# Minibinder design against the plant eIF-4F 25 kDa subunit

The target is the eIF-4F 25 kDa subunit from green plants (Viridiplantae).

Target sequence: MAPPPPKHPLEHAWTFWFDNPSAKQKQAAWGSSMRPIYTFSTVEDFWSVYNNIHHPSKLVVGADFHCFKNKIEPKWEDPVCANGGKWTVTIPRGKCDTPWLYTLLAMIGEQFDNGDEICGAVVNVRARQEKIALWTKNAANEAAQLSIGKQWKEFLDYNDSIGFIFHEEAKRLDRGAKNRYTV

Starting binder sequence: MDREIEEELERFGGLSSGKGAMSYLLLMLLASSDDEDSPFAERMRRRLERALEEAERRRRRRRR

This is the structural model for those sequences.
């Protein structure tokens, strides 16, 4: 009896997380509302999970998906993320499905030259606009972050300027944290 | 035409596991897409071709 053909491995294992808006309202009282959905490390397992979860356009307002390297929690308090930051693209409401998928494919397919800097990706579904963010671990490494931001714009064919915010500064400033880099 | 693209993408699977996996990711994307002219997929295919050429050049220079 021949063994089944092997699955095609990814460079890293990744975990999908979901964050429910009603659970977010309770988070301050009881802790994190993020729930891991599935950890995958092969092409086949990625498509199996992606094809069996709702895409961003079907989520309720307030919901988030996270796809982070396994063992990195999708919060800035995680030691890998603590000195990091994020690039953010803003997308019209209901239009995140394609750029979210392209972000995931480029990330798990290792298409970023500085991919070791990448922690994960987040999509935020909100009432007025939707956002996709790429989280990186060494915010002060300007050359790496600029490389990631430029490539990300190219992969998404995104024509507007995007900004990079340090997590440490976002924490201190409540609102209006300034972009430390722009591409 | 689609068979040639699929065979070319599968050839890229011989790269390092992380970069080679992209060829199989694209195969599934293209199989599910109604739009045959995806700039994303074409961009990624070109990047994979460059990586394959570099790997072949390294292989030809290798003596052990």
């Amino acid at each position: 009896m021949a063994p089944p053909p092997p699955k095609h491995p990814l460079e890293h294992a990744w975990t999908f997380w979901f964050d429910n808006p009603s659970a977010k309202q309770k988070q301050a009282a009881w802790g994190s509302s993020m729930r891991p959905i599935y950890t995958f490390s092969t092409v086949e397992d990625f498509w199996s999970v992606y094809n069996n979860i709702h895409h961003p356009s079907k989520l309720v307002v307030g919901a988030d998906f996270h796809c982070f390297k396994n063992k990195i929690e999708p919060k800035w308090e995680d030691p890998v993320c603590a000195n990091g930051g994020k690039w953010t693209v803003t997308i019209p409401r209901g239009k995140c499905d394609t750029p979210w998928l392209y972000t995931l494919l480029a990330m798990i397919g290792e298409q970023f030259d500085n991919g070791d800097e990448i922690c994960g990706a987040v999509v935020n579904v909100r009432a007025r606009q939707e956002k996709i963010a790429l989280w990186t671990k060494n915010a002060a490494n300007e050359a790496a972050q600029l490389s990631i931001g430029k490539q990300w714009k190219e992969f998404l064919d995104y024509n507007d300027s995007i900004g990079f915010i340090f997590h440490e500064e976002a924490k201190r400033l409540d609102r209006g944290a300034k972009n430390r880099y722009t591409v | 035409m689609d068979r040639e693209i699929e065979e070319e993408l599968e050839r890229f699977g011989g790269l390092s596991s992380g970069k080679g996996a992209m060829s199989y990711l694209l195969l599934m994307l293209l199989a599910s897409s109604d739009d045959e002219d995806s700039p994303f997929a074409e961009r990624m295919r070109r990047r994979l071709e460059r990586a394959l050429e570099e790997a072949e050049r390294r292989r030809r220079r290798r003596r052990r």

Every structure and binding outcome here comes from computation, not from experiment.

## p.Arg47Lys

The p.Arg47Lys mutation is predicted to be strongly deleterious. Arg47, in the binder's third helix, hydrogen-bonds to target Gln111, including its backbone, forms a salt bridge with Asp113 and rests against Phe155. Lysine still touches Gln111 and Phe155 but loses the polar bonds. Positive charge alone seems insufficient, probably because lysine cannot reach several partners at once as arginine's broad guanidinium group can. The starting design remains the current lead.

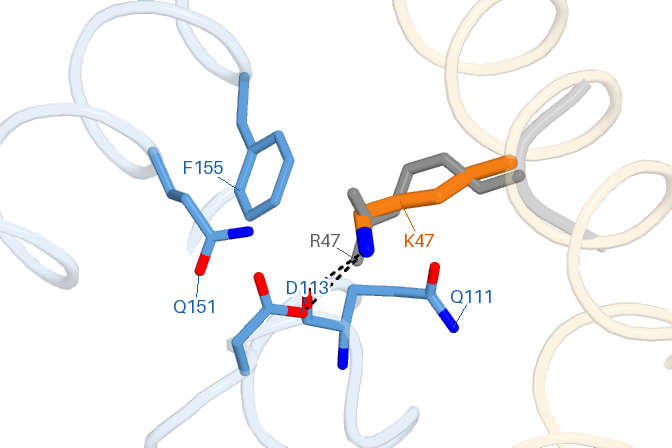
Close-up of p.Arg47Lys near target Gln111, Asp113 and Phe155, with the old side chain gray, the new one orange and target residues blue. Only one of the repeated predictions is pictured each time, with dashes for its possible hydrogen bonds; the text goes by what most predictions agree on, which may be fewer bonds.

## p.Lys19Ser

In the binder's second helix, p.Lys19Ser is predicted to be neutral. Lysine only grazes target Gly109 and Glu110, and serine similarly brushes Gly109 and Gln111. With so little contact either way, there appears to be little to lose. The mutation is not kept.

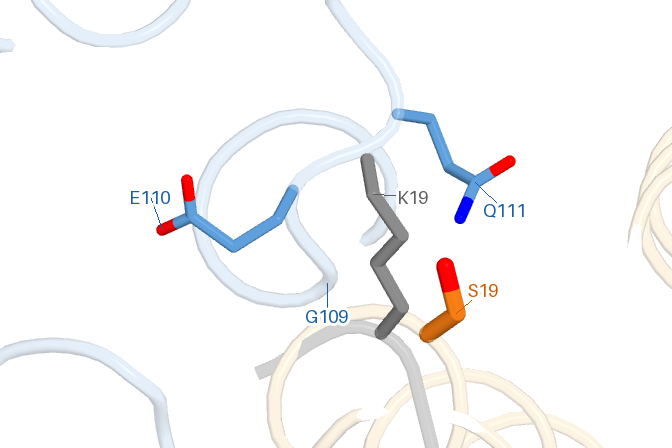
Close-up of p.Lys19Ser with target Gly109, Glu110 and Gln111.

## p.Lys19Ser and p.Phe40Asn

Combining p.Lys19Ser with p.Phe40Asn is predicted to be severely deleterious. The mutant cannot be placed reliably on the target. In the current lead, Phe40 of the third helix lies against target Tyr102, Leu105 and Phe155. Since p.Lys19Ser alone is neutral, p.Phe40Asn is the likely cause: a small polar amide is a poor substitute for a phenyl ring on this hydrophobic patch.

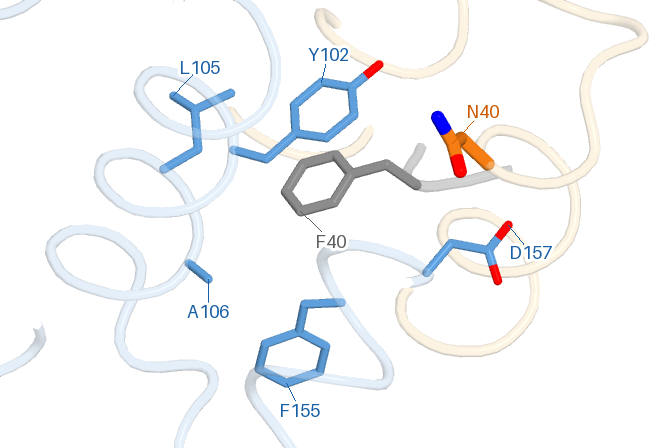
Close-up of p.Phe40Asn laid onto the earlier design's pose, with target Tyr102, Leu105 and Phe155.

## p.Met28Ile and p.Arg47Lys

The mutant carrying p.Met28Ile and p.Arg47Lys is predicted to be strongly deleterious. Met28, in the binder's second helix, leans on target Trp47, whereas isoleucine only skims Leu105. Binder Lys47 now meets target Tyr102 and hydrogen-bonds to the Phe155 backbone, suggesting a shifted pose, and binder Arg43 loses its salt bridge to target Glu154. Because p.Arg47Lys is so costly alone, the isoleucine's own effect is unclear.

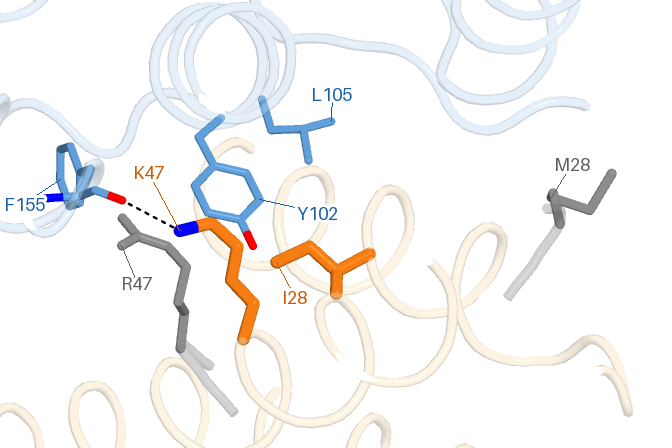
Close-up of p.Arg47Lys and p.Met28Ile, with the old binder laid onto the new pose beside target Tyr102, Leu105 and Phe155.

## p.Tyr24Asn and p.Phe40His

Together, p.Tyr24Asn and p.Phe40His are predicted to be severely deleterious. No dependable binding pose emerges. Tyr24, in the binder's second helix, normally covers target His8 and Val43, and asparagine offers much less surface. Histidine keeps a ring at binder position 40, but a smaller, more polar one. Either change could weaken the packing, and their effects cannot be separated.

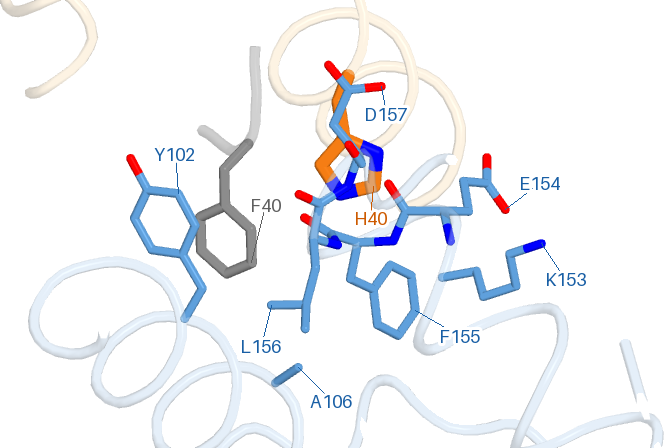
Close-up of p.Phe40His laid onto the earlier design's pose, with target Tyr102, Glu154 and Phe155.

## p.Phe12Leu and p.Tyr24Met

The pairing of p.Phe12Leu with p.Tyr24Met is predicted to be deleterious. Position 12, in the binder's first helix, has no lasting target contact with either side chain. Met24 retains the tyrosine's partners, target His8 and Val43, and binder Ser38 even gains a hydrogen bond to target Tyr102. These contacts do not explain the decline, which could stem from either mutation.

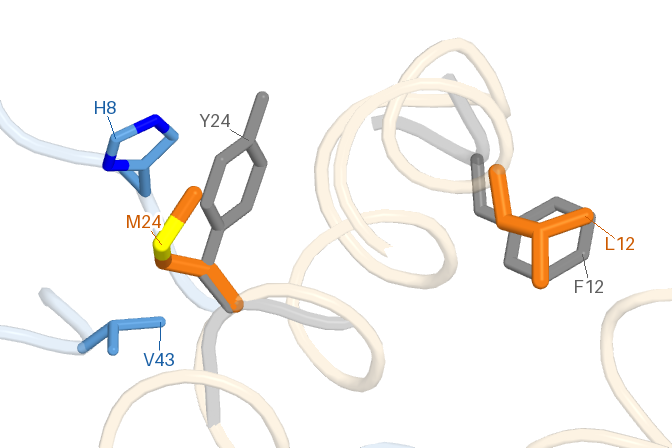
Close-up of p.Tyr24Met and p.Phe12Leu with target His8 and Val43.

## p.Leu48Val

Shortening a side chain in the binder's third helix with p.Leu48Val is predicted to be deleterious. Leucine's faint contact with target Gln111 disappears, while binder Ser38 gains a hydrogen bond to target Tyr102. So small a loss hardly accounts for the result. Leucine may instead help support the binder's own structure.

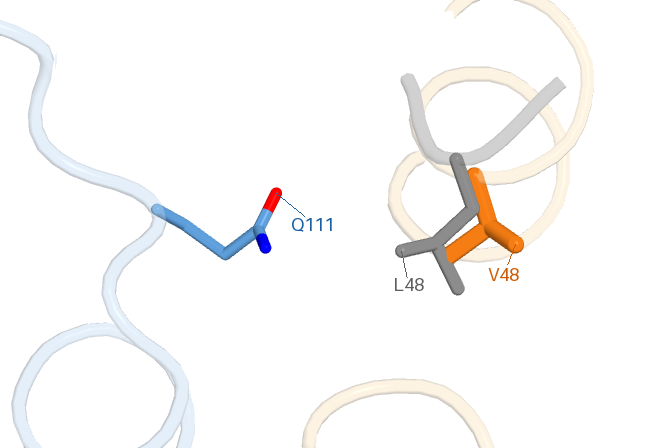
Close-up of p.Leu48Val with target Gln111.

## p.Leu25Phe

The p.Leu25Phe mutant is predicted to be deleterious. Leu25, in the binder's second helix, sits among target Val43, Phe46, Leu105 and Ile108. Phenylalanine keeps these partners and reaches Leu10, but binder Ala21 loses its own contact with that residue. The pocket seems already well filled by leucine, so a larger ring may push the helix out of position.

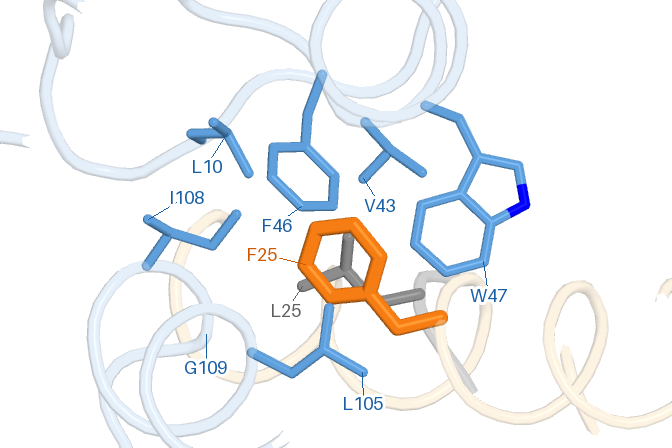
Close-up of p.Leu25Phe with target Leu10, Val43, Phe46, Leu105 and Ile108.

## p.Met22Leu and p.Leu29Arg

Introducing p.Met22Leu and p.Leu29Arg, both in the binder's second helix, is predicted to be strongly deleterious. The mutant's placement becomes uncertain. In the current lead, Met22 stretches over target Leu105, Gly109 and Gln111, while Leu29 nestles against Trp47 and Leu105. Arginine would bring charge onto a nonpolar surface, and branched leucine may fit less well than flexible methionine, but neither mutation is tested alone.

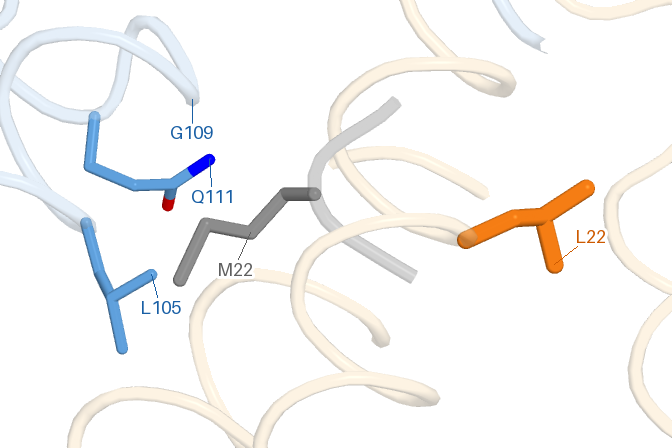
Close-up of p.Met22Leu laid onto the earlier design's pose, with target Leu105, Gly109 and Gln111.

## p.Gly18Glu and p.Phe40Tyr

A mutant with p.Gly18Glu and p.Phe40Tyr is predicted to be severely deleterious. Its pose is too uncertain to interpret. Gly18, in the loop before the binder's second helix, makes a backbone hydrogen bond to target Glu11. Glutamate could strain that loop or repel Glu11, while tyrosine adds a hydroxyl to the ring facing target Tyr102, Leu105 and Phe155. Either could be responsible.

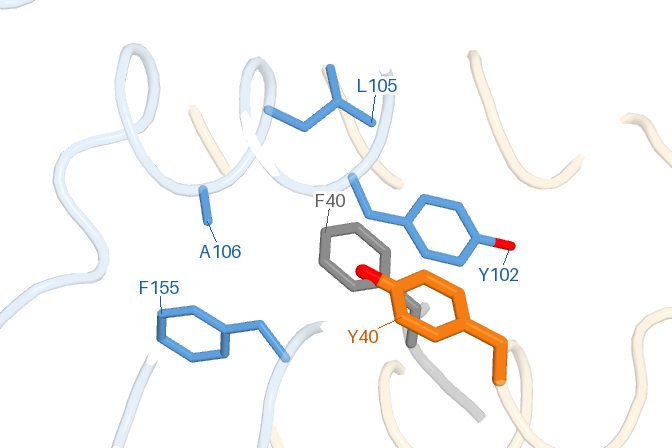
Close-up of p.Phe40Tyr with target Tyr102, Leu105 and Phe155.

## p.Leu25Thr

On its own, p.Leu25Thr is predicted to be strongly deleterious. The binder no longer settles into a credible pose. Threonine is shorter and more polar than leucine, and probably underfills the pocket formed by target Val43, Phe46, Leu105 and Ile108. Alongside the milder loss with phenylalanine, this suggests that the site needs both hydrophobicity and the right size.

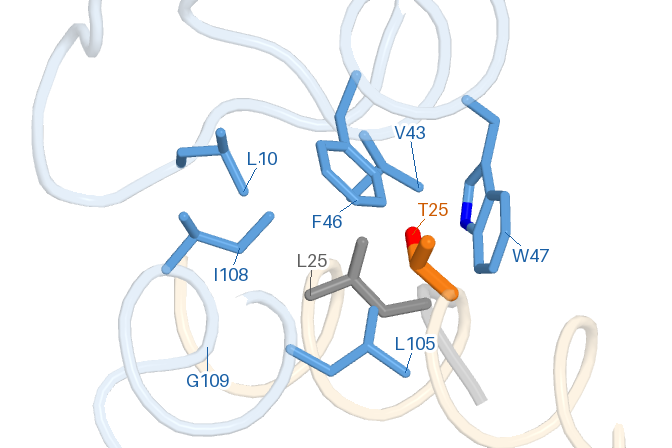
Close-up of p.Leu25Thr laid onto the earlier design's pose, with target Val43, Phe46, Leu105 and Ile108.

## p.Leu25Phe and p.Phe40Tyr

The combination of p.Leu25Phe and p.Phe40Tyr is predicted to be severely deleterious. Both mutations enlarge binder residues that touch target Leu105, and no trustworthy pose remains. Since p.Leu25Phe alone is less damaging and retains its pose, the tyrosine probably adds to the harm, at least in this background. Its hydroxyl may be hard to accommodate in the hydrophobic patch.

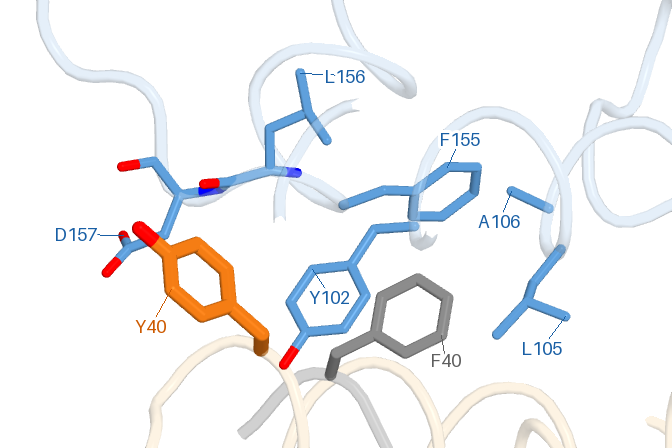
Close-up of p.Phe40Tyr laid onto the earlier design's pose, with target Tyr102, Leu105 and Phe155.

## p.Asp37His

The p.Asp37His mutation is predicted to be beneficial. Asp37, at the start of the binder's third helix, has no consistent target contact. Histidine both lies against target Tyr102 and hydrogen-bonds to it, a pairing that suits two polar aromatic side chains. Neighboring binder Glu36 gains a hydrogen bond to target Thr98.

In exchange, binder Phe40 loses contact with target Phe155, and binder Arg43 loses its packing and salt bridge with target Glu154. The new contacts apparently outweigh these losses, and this mutant becomes the current lead.

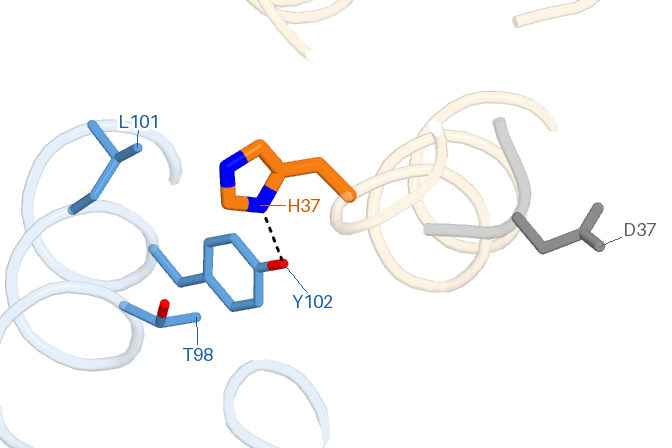
Close-up of p.Asp37His, with the old binder laid onto the new pose beside target Thr98, Leu101 and Tyr102.

## p.Leu48Phe

Added to the His37 design, p.Leu48Phe is predicted to be deleterious. Phenylalanine finds no stable target contact where leucine brushed Gln111, although binder Lys19 gains contact with target Glu110. The interface offers little explanation. With both valine and phenylalanine faring worse, leucine may best suit the binder's own helix or packing, and it stays.

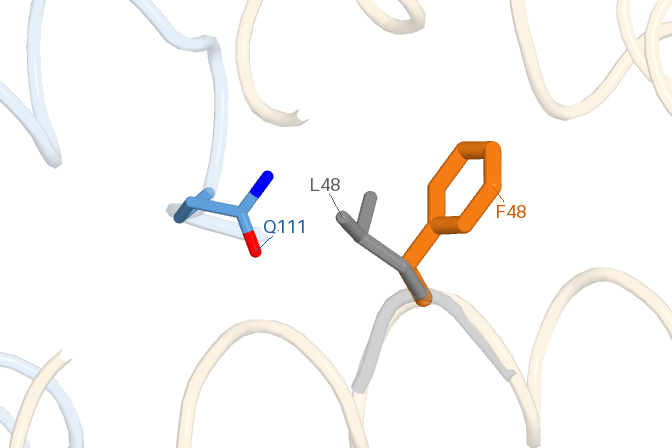
Close-up of p.Leu48Phe with target Gln111.

## p.Met28Thr and p.Ala55Glu

Made together, p.Met28Thr and p.Ala55Glu are predicted to be beneficial. Thr28 preserves methionine's contact with target Trp47, while position 55, in the binder's third helix, stays clear of the interface. Elsewhere, binder Leu29 picks up contact with target Leu105, and binder Arg43 with target Glu154 and Phe155.

The smaller threonine might let the binder settle closer, or glutamate might stabilize its arginine-rich helix, but neither can be credited individually. Both carry forward with His37 as the current lead.

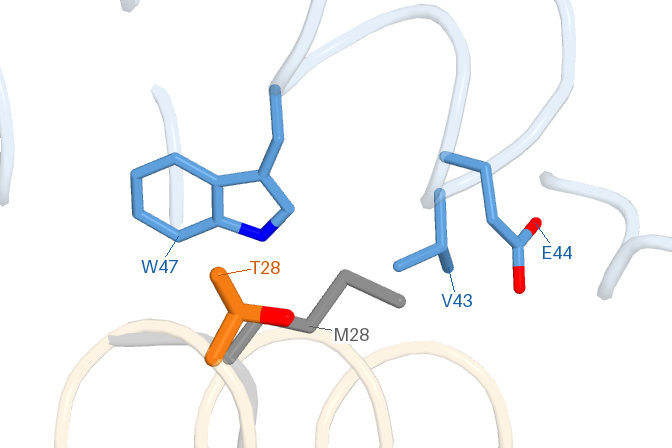
Close-up of p.Met28Thr with target Val43, Glu44 and Trp47.

## p.Met22Thr and p.Arg47Tyr

The double mutant with p.Met22Thr and p.Arg47Tyr is predicted to be strongly deleterious. It has no well-defined position on the target. Threonine probably cannot match methionine's reach across target Leu105, Gly109 and Gln111, and tyrosine cannot form arginine's salt bridge with target Asp113. This fits the earlier loss with lysine, though either mutation may contribute. Neither is kept.

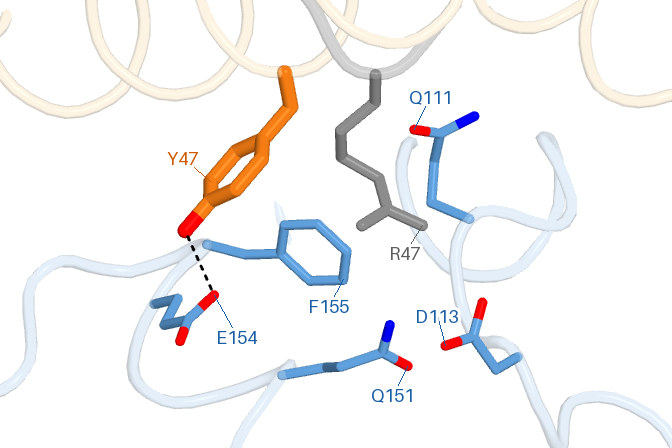
Close-up of p.Arg47Tyr with target Gln111, Asp113 and Phe155.

## The resulting design

The best design carries p.Met28Thr, p.Asp37His and p.Ala55Glu. It is predicted to be far better than the starting binder, with a confidently modelled interface.

Final binder sequence: MDREIEEELERFGGLSSGKGAMSYLLLTLLASSDDEHSPFAERMRRRLERALEEEERRRRRRRR

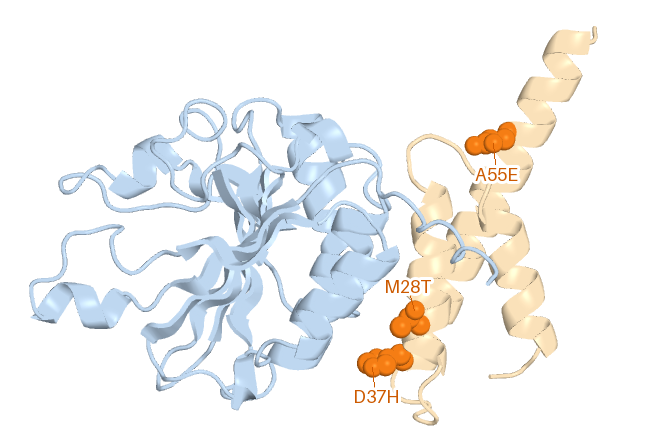
The whole final complex, with the target pale blue, the binder pale orange and side chains that differ from the start as orange spheres.

## What the target wants from a binder

The predictions favor a close hydrophobic fit to the target surface around Val43, Phe46, Trp47, Leu105 and Ile108. Binder position 25 does best with leucine, ahead of bulkier phenylalanine and far ahead of threonine. Binder Ala21, Met22, Tyr24 and Leu29 surround it, and Gly18 hydrogen-bonds to target Glu11, though none of these is tested alone. Threonine suffices at binder position 28 in the presence of Glu55.

On the binder's third helix, the predictions favor phenylalanine at position 40, against target Tyr102 and Leu105, and histidine at position 37 to engage Tyr102. Position 47 calls for arginine to bridge target Gln111 and Asp113, with binder Arg43 and Met44 alongside it against target Phe155.

The changes to avoid, on this computed evidence, are resizing binder Leu25, making Phe40 more polar, and swapping Arg47 even for another positive residue. Binder Leu48 is also best retained, despite its minimal contact with the target.